Editing a nanobody against an Enterococcus PASTA domain-containing protein

The target is a PASTA domain-containing protein from Enterococcus, possibly one domain of it.

Target sequence: MKLVTEKVFSQSISLDSVVSQQTAAGTKIARQEEMKVQISKGKPLVVPNYANYTLEEARELSGKISAVLKSTYSETIPFGHFISQNIAAGTELDEKDNPPTIEVVYSEGRPYVKDLRKNTLEGDLPKLFFETYSSKGANITYDVYYLDSDQPKGTVVEMSSYGEYLPLNANLTIGISLGNIQPAADSPATANEPKEEEQPEEAD

Starting nanobody, numbered sequentially along the chain: QVQLQESGGGLVQPGGSLRLSCAASGDVSSIRLIGWYRQSPGKQRELVATIRSDGIANHVYSVKGRFTISRENAKNAWYLQMNSLKPEDTGVYYCHAYITRYEQSWGQGTQVTVSS

Predicted structure:
């Protein structure tokens, strides 16, 4: 006779106790017959349905299940709404078997481009665009060009888009000040003059 | 060296259309970006639209859906099609060519006036 064990969850039967047996107690068993016995694993950890929680509610959840909340841009799902979880709601996990961290994704909505002019340096753009867009699943790229300006050298002074929502894939053109124009005197007579064509003589 | 010549400005009623042209001569193949800028009386010059040498175009929010920048390679020319014109579109329109960090060109400008 061979004893074969199977571990199952139980809400009422304590850990390591018999839940059921295939052959009733006191039954005569043949020498070659296998006897199957179910042993309790205790109560399961049940994966929540995060679709029932707002982002704020999900952040406040506590318990034995570890969750990581992520956000991503979406063309269709509004800001703060549930998108997905990597482990299905209702999945039963064994606390003693090192249960995985649940990844839950909430919508960031559509990407928004702020007006960066006069507030941002060229050198800040790579980190800003990665943290604002790429890290959250939007492919928002930019190309810089340089133009004559009275703003400090390296300052963002033009943008092809700002103050608006973008699609998930977009390219911006961003103008960077050469810092090579002195501000005109604050005179109404000179404020409307056309720009002059000036080329810096200096090499990079 | 690149030289730019704008044309196509004029007086138009609100809701009307104009097509601006920017003709380029010289080392036109070196141009990496063409931009249209405008300057209204008493205001700083502002960007309106750009087109990259690979054809990617961008328009500022205030003109999206109304203005279209384009290129005609056979003529070394760029255009700004301006539809549904408004009085606030009034100003001098400049074509700008970006080549390198230290090489750029501006046209002389063309006047656009939107008035009833």
């Amino acid at each position: 006779m061979k004893l074969v064990t199977e571990k199952v969850f139980s809400q009422s039967i304590s850990l390591d106790s018999v839940v059921s047996q295939q052959t009733a107690a006191g039954t005569k068993i043949a020498r070659q017959e296998e006897m199957k016995v179910q042993i309790s694993k205790g109560k399961p950890l049940v994966v929540p349905n995060y679709a029932n929680y707002t982002l704020e509610e999900a952040r406040e959840l506590s318990g034995k299940i570890s969750a990581v909340l992520k956000s991503t841009y979406s063309e269709t799902i509004p800001f703060g709404h549930f998108i997905s979880q990597n482990i299905a709601a209702g999945t039963e996990l064994d606390e003693k078997d090192n249960p995985p961290t649940i990844e839950v994704v909430y919508s960031e909505g559509r990407p928004y481009v702020k007006d960066l002019r006069k507030n941002t340096l060229e050198g800040d753009l790579p980190k800003l665009f990665f943290e604002t867009y790429s890290s959250k699943g939007a492919n928002i790229t930019y190309d810089v060009y340089y133009l004559d300006s009275d703003q400090p050298k390296g300052t963002v002074v033009e943008m092809s888009s700002y103050g608006e929502y973008l699609p998930l894939n977009a390219n911006l053109t961003i103008g960077i000040s050469l810092g090579n124009i002195q501000p005109a005197a604050d005179s109404p007579a000179t404020a409307n003059e056309p720009k002059e064509e000036e080329q810096p003589e200096e090499a990079d | 060296q690149v030289q730019l010549q704008e044309s196509g400005g004029g007086l138009v009623q609100p809701g009307g259309s104009l097509r601006l042209s920017c003709a380029a001569s010289g080392d036109v193949s070196s141009i990496r970006l063409i931009g249209w800028y405008r300057q209204s009386p008493g205001k700083q010059r502002e960007l309106v639209a750009t087109i990259r040498s690979d054809g990617i175009a961008n328009h500022v929010y205030s003109v999206k859906g109304r203005f279209t920048i384009s290129r005609e390679n056979a003529k070394n020319a760029w255009y700004l099609q301006m539809n549904s014109l408004k009085p606030e579109d009034t100003g001098v329109y400049y074509c700008h060519a970006y080549i390198t960090r230290y090489e750029q060109s501006w046209g002389q400008g063309t006047q656009v006036t939107v008035s009833s």

Every structure and outcome here is a model's prediction, and none comes from an experiment.

1. Q: The starting nanobody is the first working design. What happens when it receives R52P/Y98F/S105G?

A: The calculation strongly disfavors this, and no reliable binding pose emerges. R52, in CDR2, forms a salt bridge with target D143 and a hydrogen bond to target N171, and proline can supply neither. In CDR3, phenylalanine keeps the ring that Y98 rests against target Y145 and Y146, while S105 has no lasting partner. Losing the arginine is a plausible cause, though it is not tested alone.

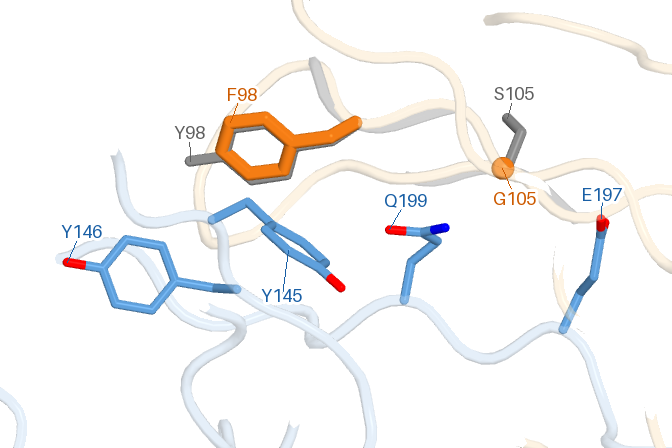
Y98F and S105G, overlaid on the earlier pose near target Y145 and Y146, with old side chains gray, new ones orange and target residues blue. Only one of the repeated predictions is pictured each time, with dashes for its possible hydrogen bonds; a bond that most other predictions lack is treated as absent in the text.

2. Q: How does R52S/Y102R/Q104H fare?

A: The predicted effect is strongly negative, and the binder's placement becomes uncertain. Serine is uncharged and probably too short to reach target D143. In CDR3, the edits also replace Y102, which lies against target P200 and E202, and Q104, which lies against target L147. Any of these changes could contribute.

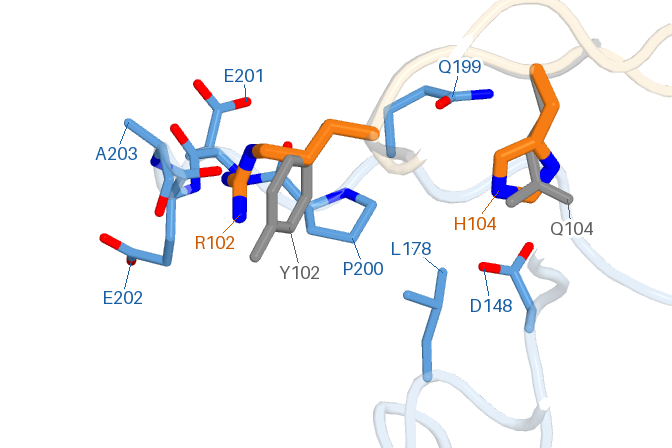
Q104H and Y102R, overlaid on the earlier pose near target D148, P200 and E202.

3. Q: What about T50R/N58L in CDR2, together with Q104H?

A: These edits are predicted to destabilize the complex greatly, leaving no trustworthy pose. T50 only grazes target S160 and T173, and a long arginine may not fit there. N58 touches target S160 and hydrogen-bonds to the backbone of target N171, a bond that leucine's side chain cannot make. Q104H again alters the contact with target L147.

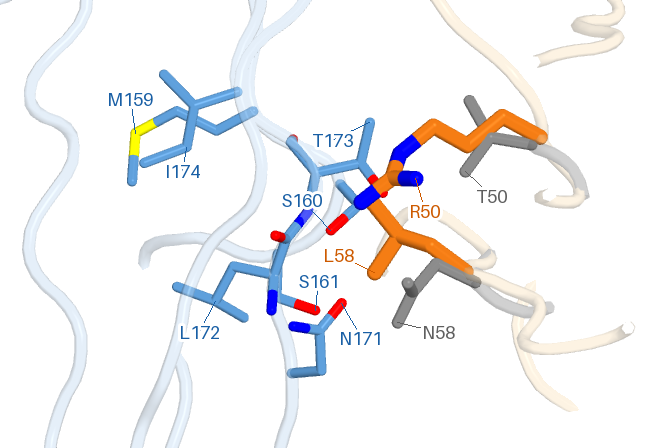
N58L and T50R, overlaid on the earlier pose near target S160, N171 and T173.

4. Q: What follows from Y98H/Y102I/S105V, all in CDR3?

A: The set is predicted to be highly deleterious. Histidine offers target Y145 and Y146 a smaller, more polar ring, and isoleucine removes the aromatic face beside target P200. Without a dependable pose, neither change can be separated from the valine at 105.

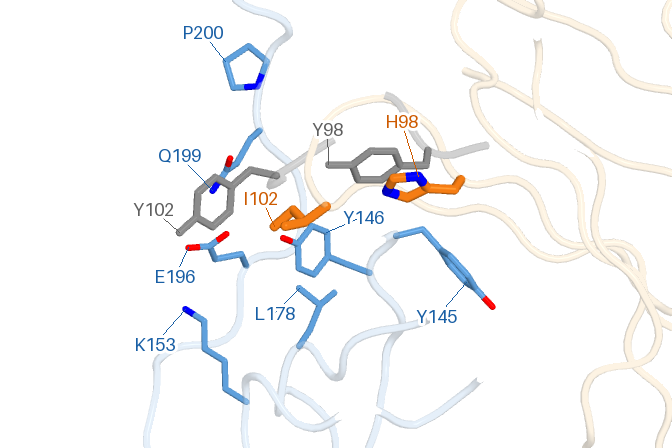
Y102I and Y98H, with target Y145, Y146 and P200.

5. Q: And N58S/Y102R/S105L?

A: The calculation disfavors it by a wide margin and cannot place the binder with confidence. Serine is polar but shorter than N58, so it may miss the backbone of target N171. Y102R also trades the ring beside target P200 for a flexible charge, and S105L adds a greasy group where there was no stable contact.

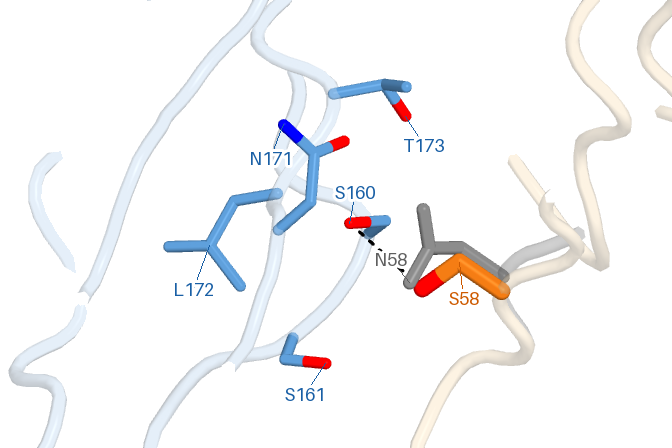
N58S, with target S160, N171 and T173.

6. Q: What does L33F/I56V/E103L, an edit in each CDR, do?

A: A large destabilization is predicted, with no settled pose. Of these residues, only L33 in CDR1 has a steady partner, target Y145. A rigid phenyl ring may crowd a spot that suits leucine, although the lost charge at 103 could matter too.

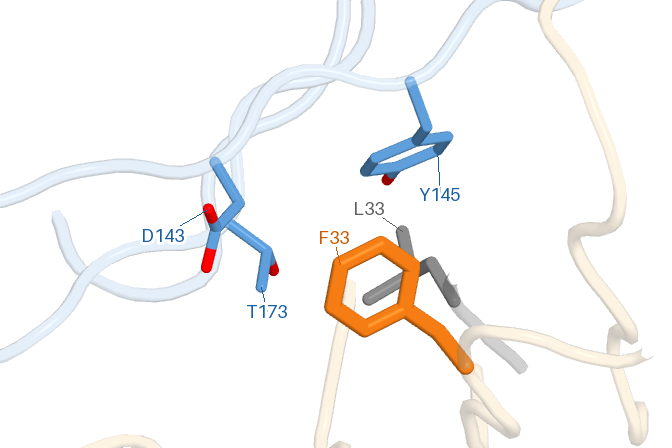
L33F, with target D143, Y145 and T173.

7. Q: How does the CDR3 pair Y102I/S105Y compare?

A: The predicted effect is negative, though not drastic, and the pose is again unresolved. Isoleucine replaces the ring against target P200 and E202, while tyrosine adds bulk at a position with no regular partner. The contacts do not reveal which matters more.

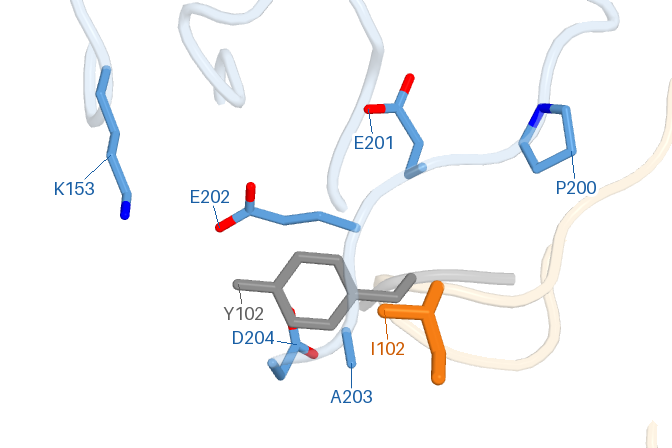
Y102I, with target P200, E201 and E202.

8. Q: What of Q104V/S105T, at the end of CDR3?

A: This pair is heavily disfavored by the calculation, which finds no convincing arrangement. Valine might seem a good neighbor for target L147, but it lacks the reach and the amide of Q104. Both new residues branch close to the backbone, which may also alter the loop's shape.

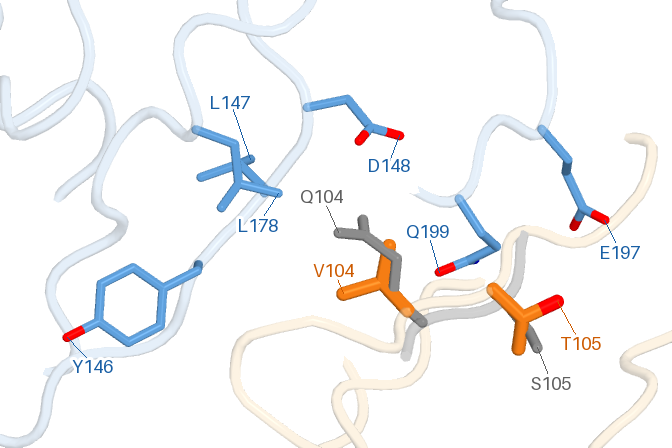
Q104V and S105T, overlaid on the earlier pose near target L147 and D148.

9. Q: What is the result of H59Y/Y98I?

A: It is predicted to be very deleterious, and the docking is uncertain. H59, in CDR2, only brushes target S160 and S161, and tyrosine needs more room. Isoleucine puts a branched chain where Y98 meets target Y145 and Y146. Either could spoil the fit.

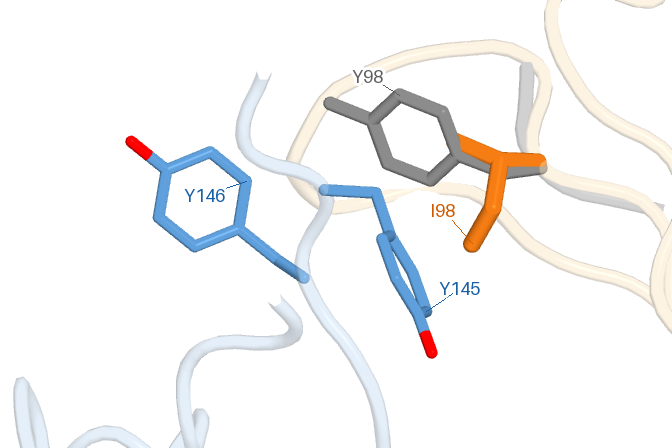
Y98I, overlaid on the earlier pose near target Y145 and Y146.

10. Q: How does the design respond to H59E/R101N/E103G?

A: The complex is predicted to be much less stable, with no credible pose. R101, in CDR3, leans on target Y146 but sits near the like charge of target K153. Asparagine removes that repulsion, yet also shortens the side chain touching the ring. The new acid at 59 and the flexible glycine at 103 may carry costs of their own.

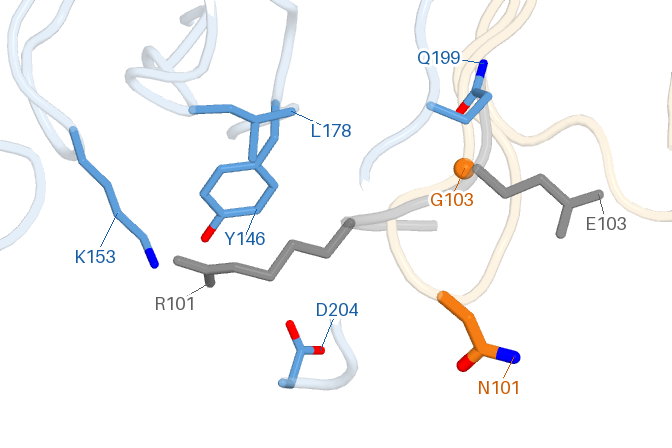
R101N and E103G, overlaid on the earlier pose near target Y146 and K153.

11. Q: Where does Y102L/Q104G lead?

A: The predicted effect is sharply negative, and the binder finds no definite position. Leucine changes the surface offered to target P200 and E202. Glycine leaves no side chain to meet target L147 and may loosen CDR3.

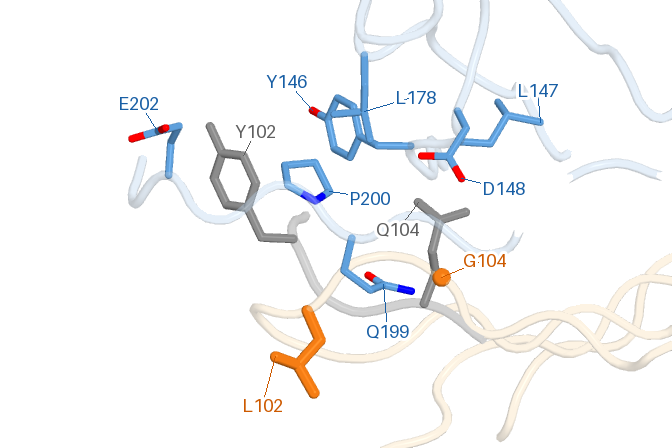
Y102L and Q104G, overlaid on the earlier pose near target L147, P200 and E202.

12. Q: What about Y98R/R101K?

A: The calculation strongly disfavors the pair and yields no reliable pose. Lysine retains the positive charge near target K153, while arginine adds another beside target Y145 and Y146 in place of a ring. That charge may be poorly accommodated. The working design is still the starting sequence.

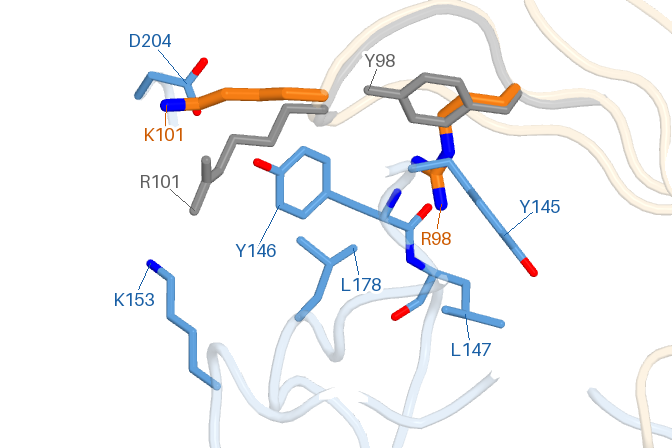
R101K and Y98R, overlaid on the earlier pose near target Y145, Y146 and K153.

13. Q: What happens with Y102K/Q104N?

A: The pair is predicted to stabilize the complex and becomes the working design. Position 104 trades its contact with target L147 for a hydrogen bond to target D148, which the shorter amide seems well placed to make. K102 has no steady partner, so the old contact with target P200 and E202 appears dispensable. The pose shifts: binder H96 reaches target L147, and R101 leaves target K153 and forms a salt bridge with target E122, while R52 loses its bond to target N171. Neither edit can be credited alone.

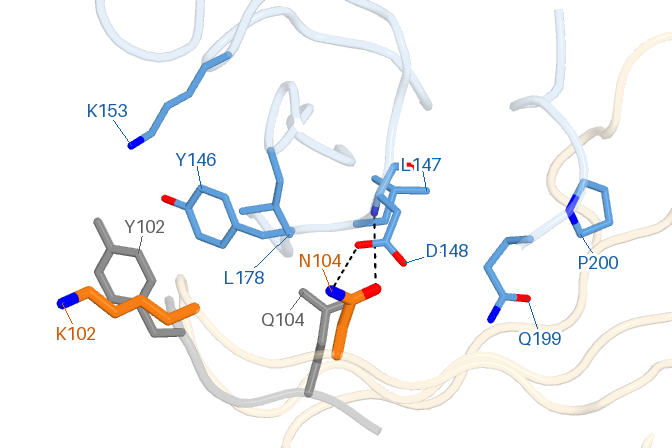
Q104N and Y102K, with target L147, D148 and P200.

14. Q: On this new background, what does Y98A/S105K do?

A: The calculation favors it, and both edits join the working design. A98 still touches target Y145 but gives up target Y146, and K105, like the serine before it, has no lasting contact. The binder moves again, bringing L33 and R52 against target T173 and K102 against target Y146. R101 loses its links to target E122 and Y146, and N58 loses a hydrogen bond to target T173. A small residue at 98 may let its neighbors settle closer, although the lysine's share is unknown.

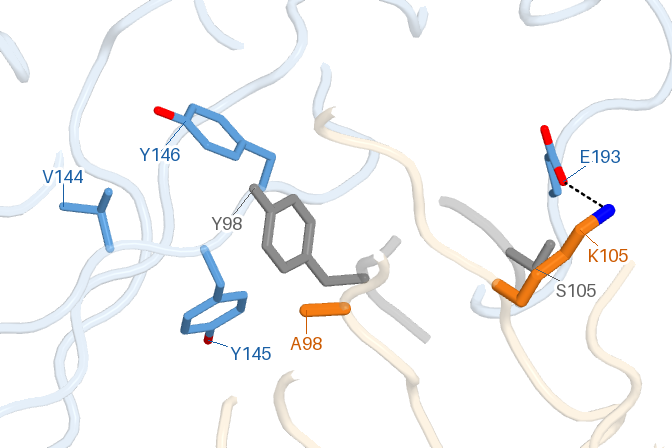
Y98A and S105K, with target V144, Y145 and Y146.

15. Q: What if the same positions change again, with A98W/K105N?

A: This is predicted to be severely deleterious, and the pose is no longer well defined. Tryptophan is probably too large for the space alanine occupies beside target Y145, though the charge at 105 disappears at the same time. The working design keeps A98 and K105.

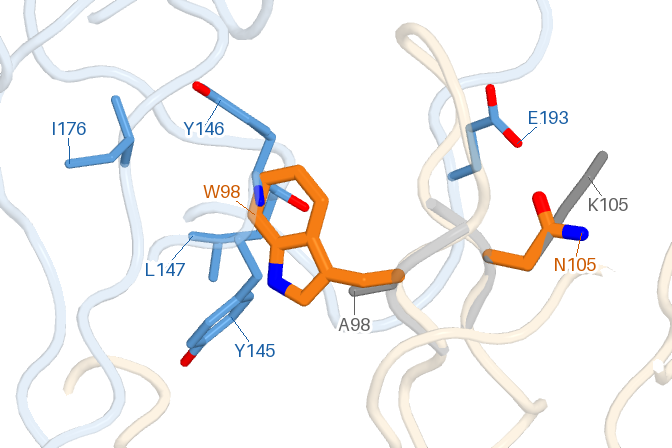
A98W and K105N, overlaid on the earlier pose near target Y145, Y146 and L147.

16. Q: How does I56R/I99L/E103D fare?

A: The set is predicted to be beneficial and is carried into the working design. In CDR2, I56 only skims target N171, whereas the long, positive R56 forms a salt bridge with target D143. In CDR3, position 99 still has no steady partner and 103 still just grazes target Y146, so the arginine is the likeliest contributor. Binder N58 also gains a bond to the backbone of target N171, while framework R45 loses one to the backbone of target D148.

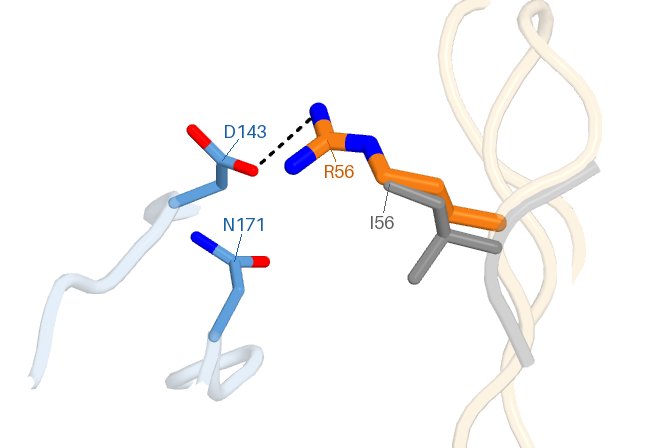
I56R, with target D143 and N171.

17. Q: What comes of L33I/N58L?

A: The predicted effect is negative, so the working design stands. I33 keeps target Y145 but loses target T173. L58 lies against target S160, L172 and T173 but cannot hydrogen-bond to the backbone of target N171. The R56 salt bridge to target D143 and the T50 contact with target T173 also go. Binder R32 gains a bond to the backbone of target V144 and N104 reaches target Y146, but these gains apparently do not offset the losses.

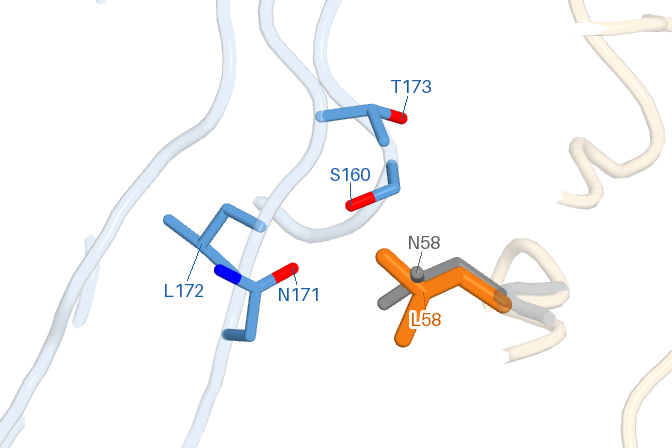
N58L, with target S160, N171, L172 and T173.

The best design overall comes from trial 16. It carries I56R/Y98A/I99L/Y102K/E103D/Q104N/S105K, has a confidently modelled interface, and is strongly favored over the start by the calculation.

Final sequence: QVQLQESGGGLVQPGGSLRLSCAASGDVSSIRLIGWYRQSPGKQRELVATIRSDGRANHVYSVKGRFTISRENAKNAWYLQMNSLKPEDTGVYYCHAALTRKDNKWGQGTQVTVSS

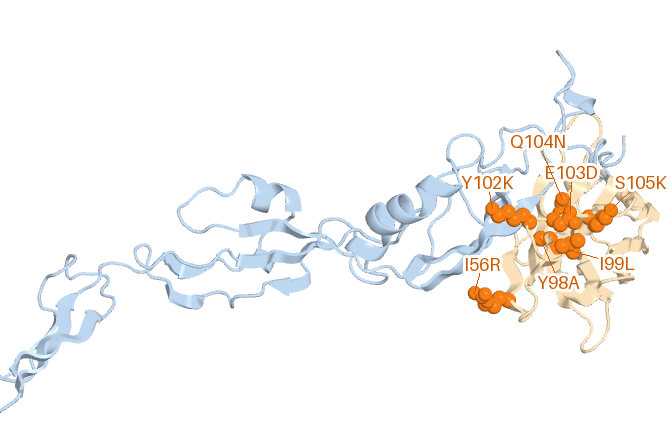
The whole final complex, with the target pale blue, the binder pale orange and side chains that differ from the start as orange spheres.

What does this target want? The predictions favor a binder that covers the strand residues Y145 and L147 of the target with nonpolar or ring surfaces. Binder L33, H96 and a small A98 meet target Y145, which also hydrogen-bonds to framework Y37, while Y37, H96 and W106 lie against target L147. The long chain of K102 rests on target Y146, and framework Y37 and L47 cover target E158.

Around this core, the predictions favor matched polar partners: R52 and R56 for target D143, N104 and W106 for target D148, and K64, with Y61 alongside, for target E164. A small hydroxyl at binder 50 suits target T173, and an amide at 58 suits the backbone of target N171.

The disfavored variants suggest avoiding replacement of R52 or N58, a ring or an early branch at 33, a large residue at 50 or tryptophan at 98, and the loss of the amide at 104. Every edit is made alongside others, so these preferences remain inferences.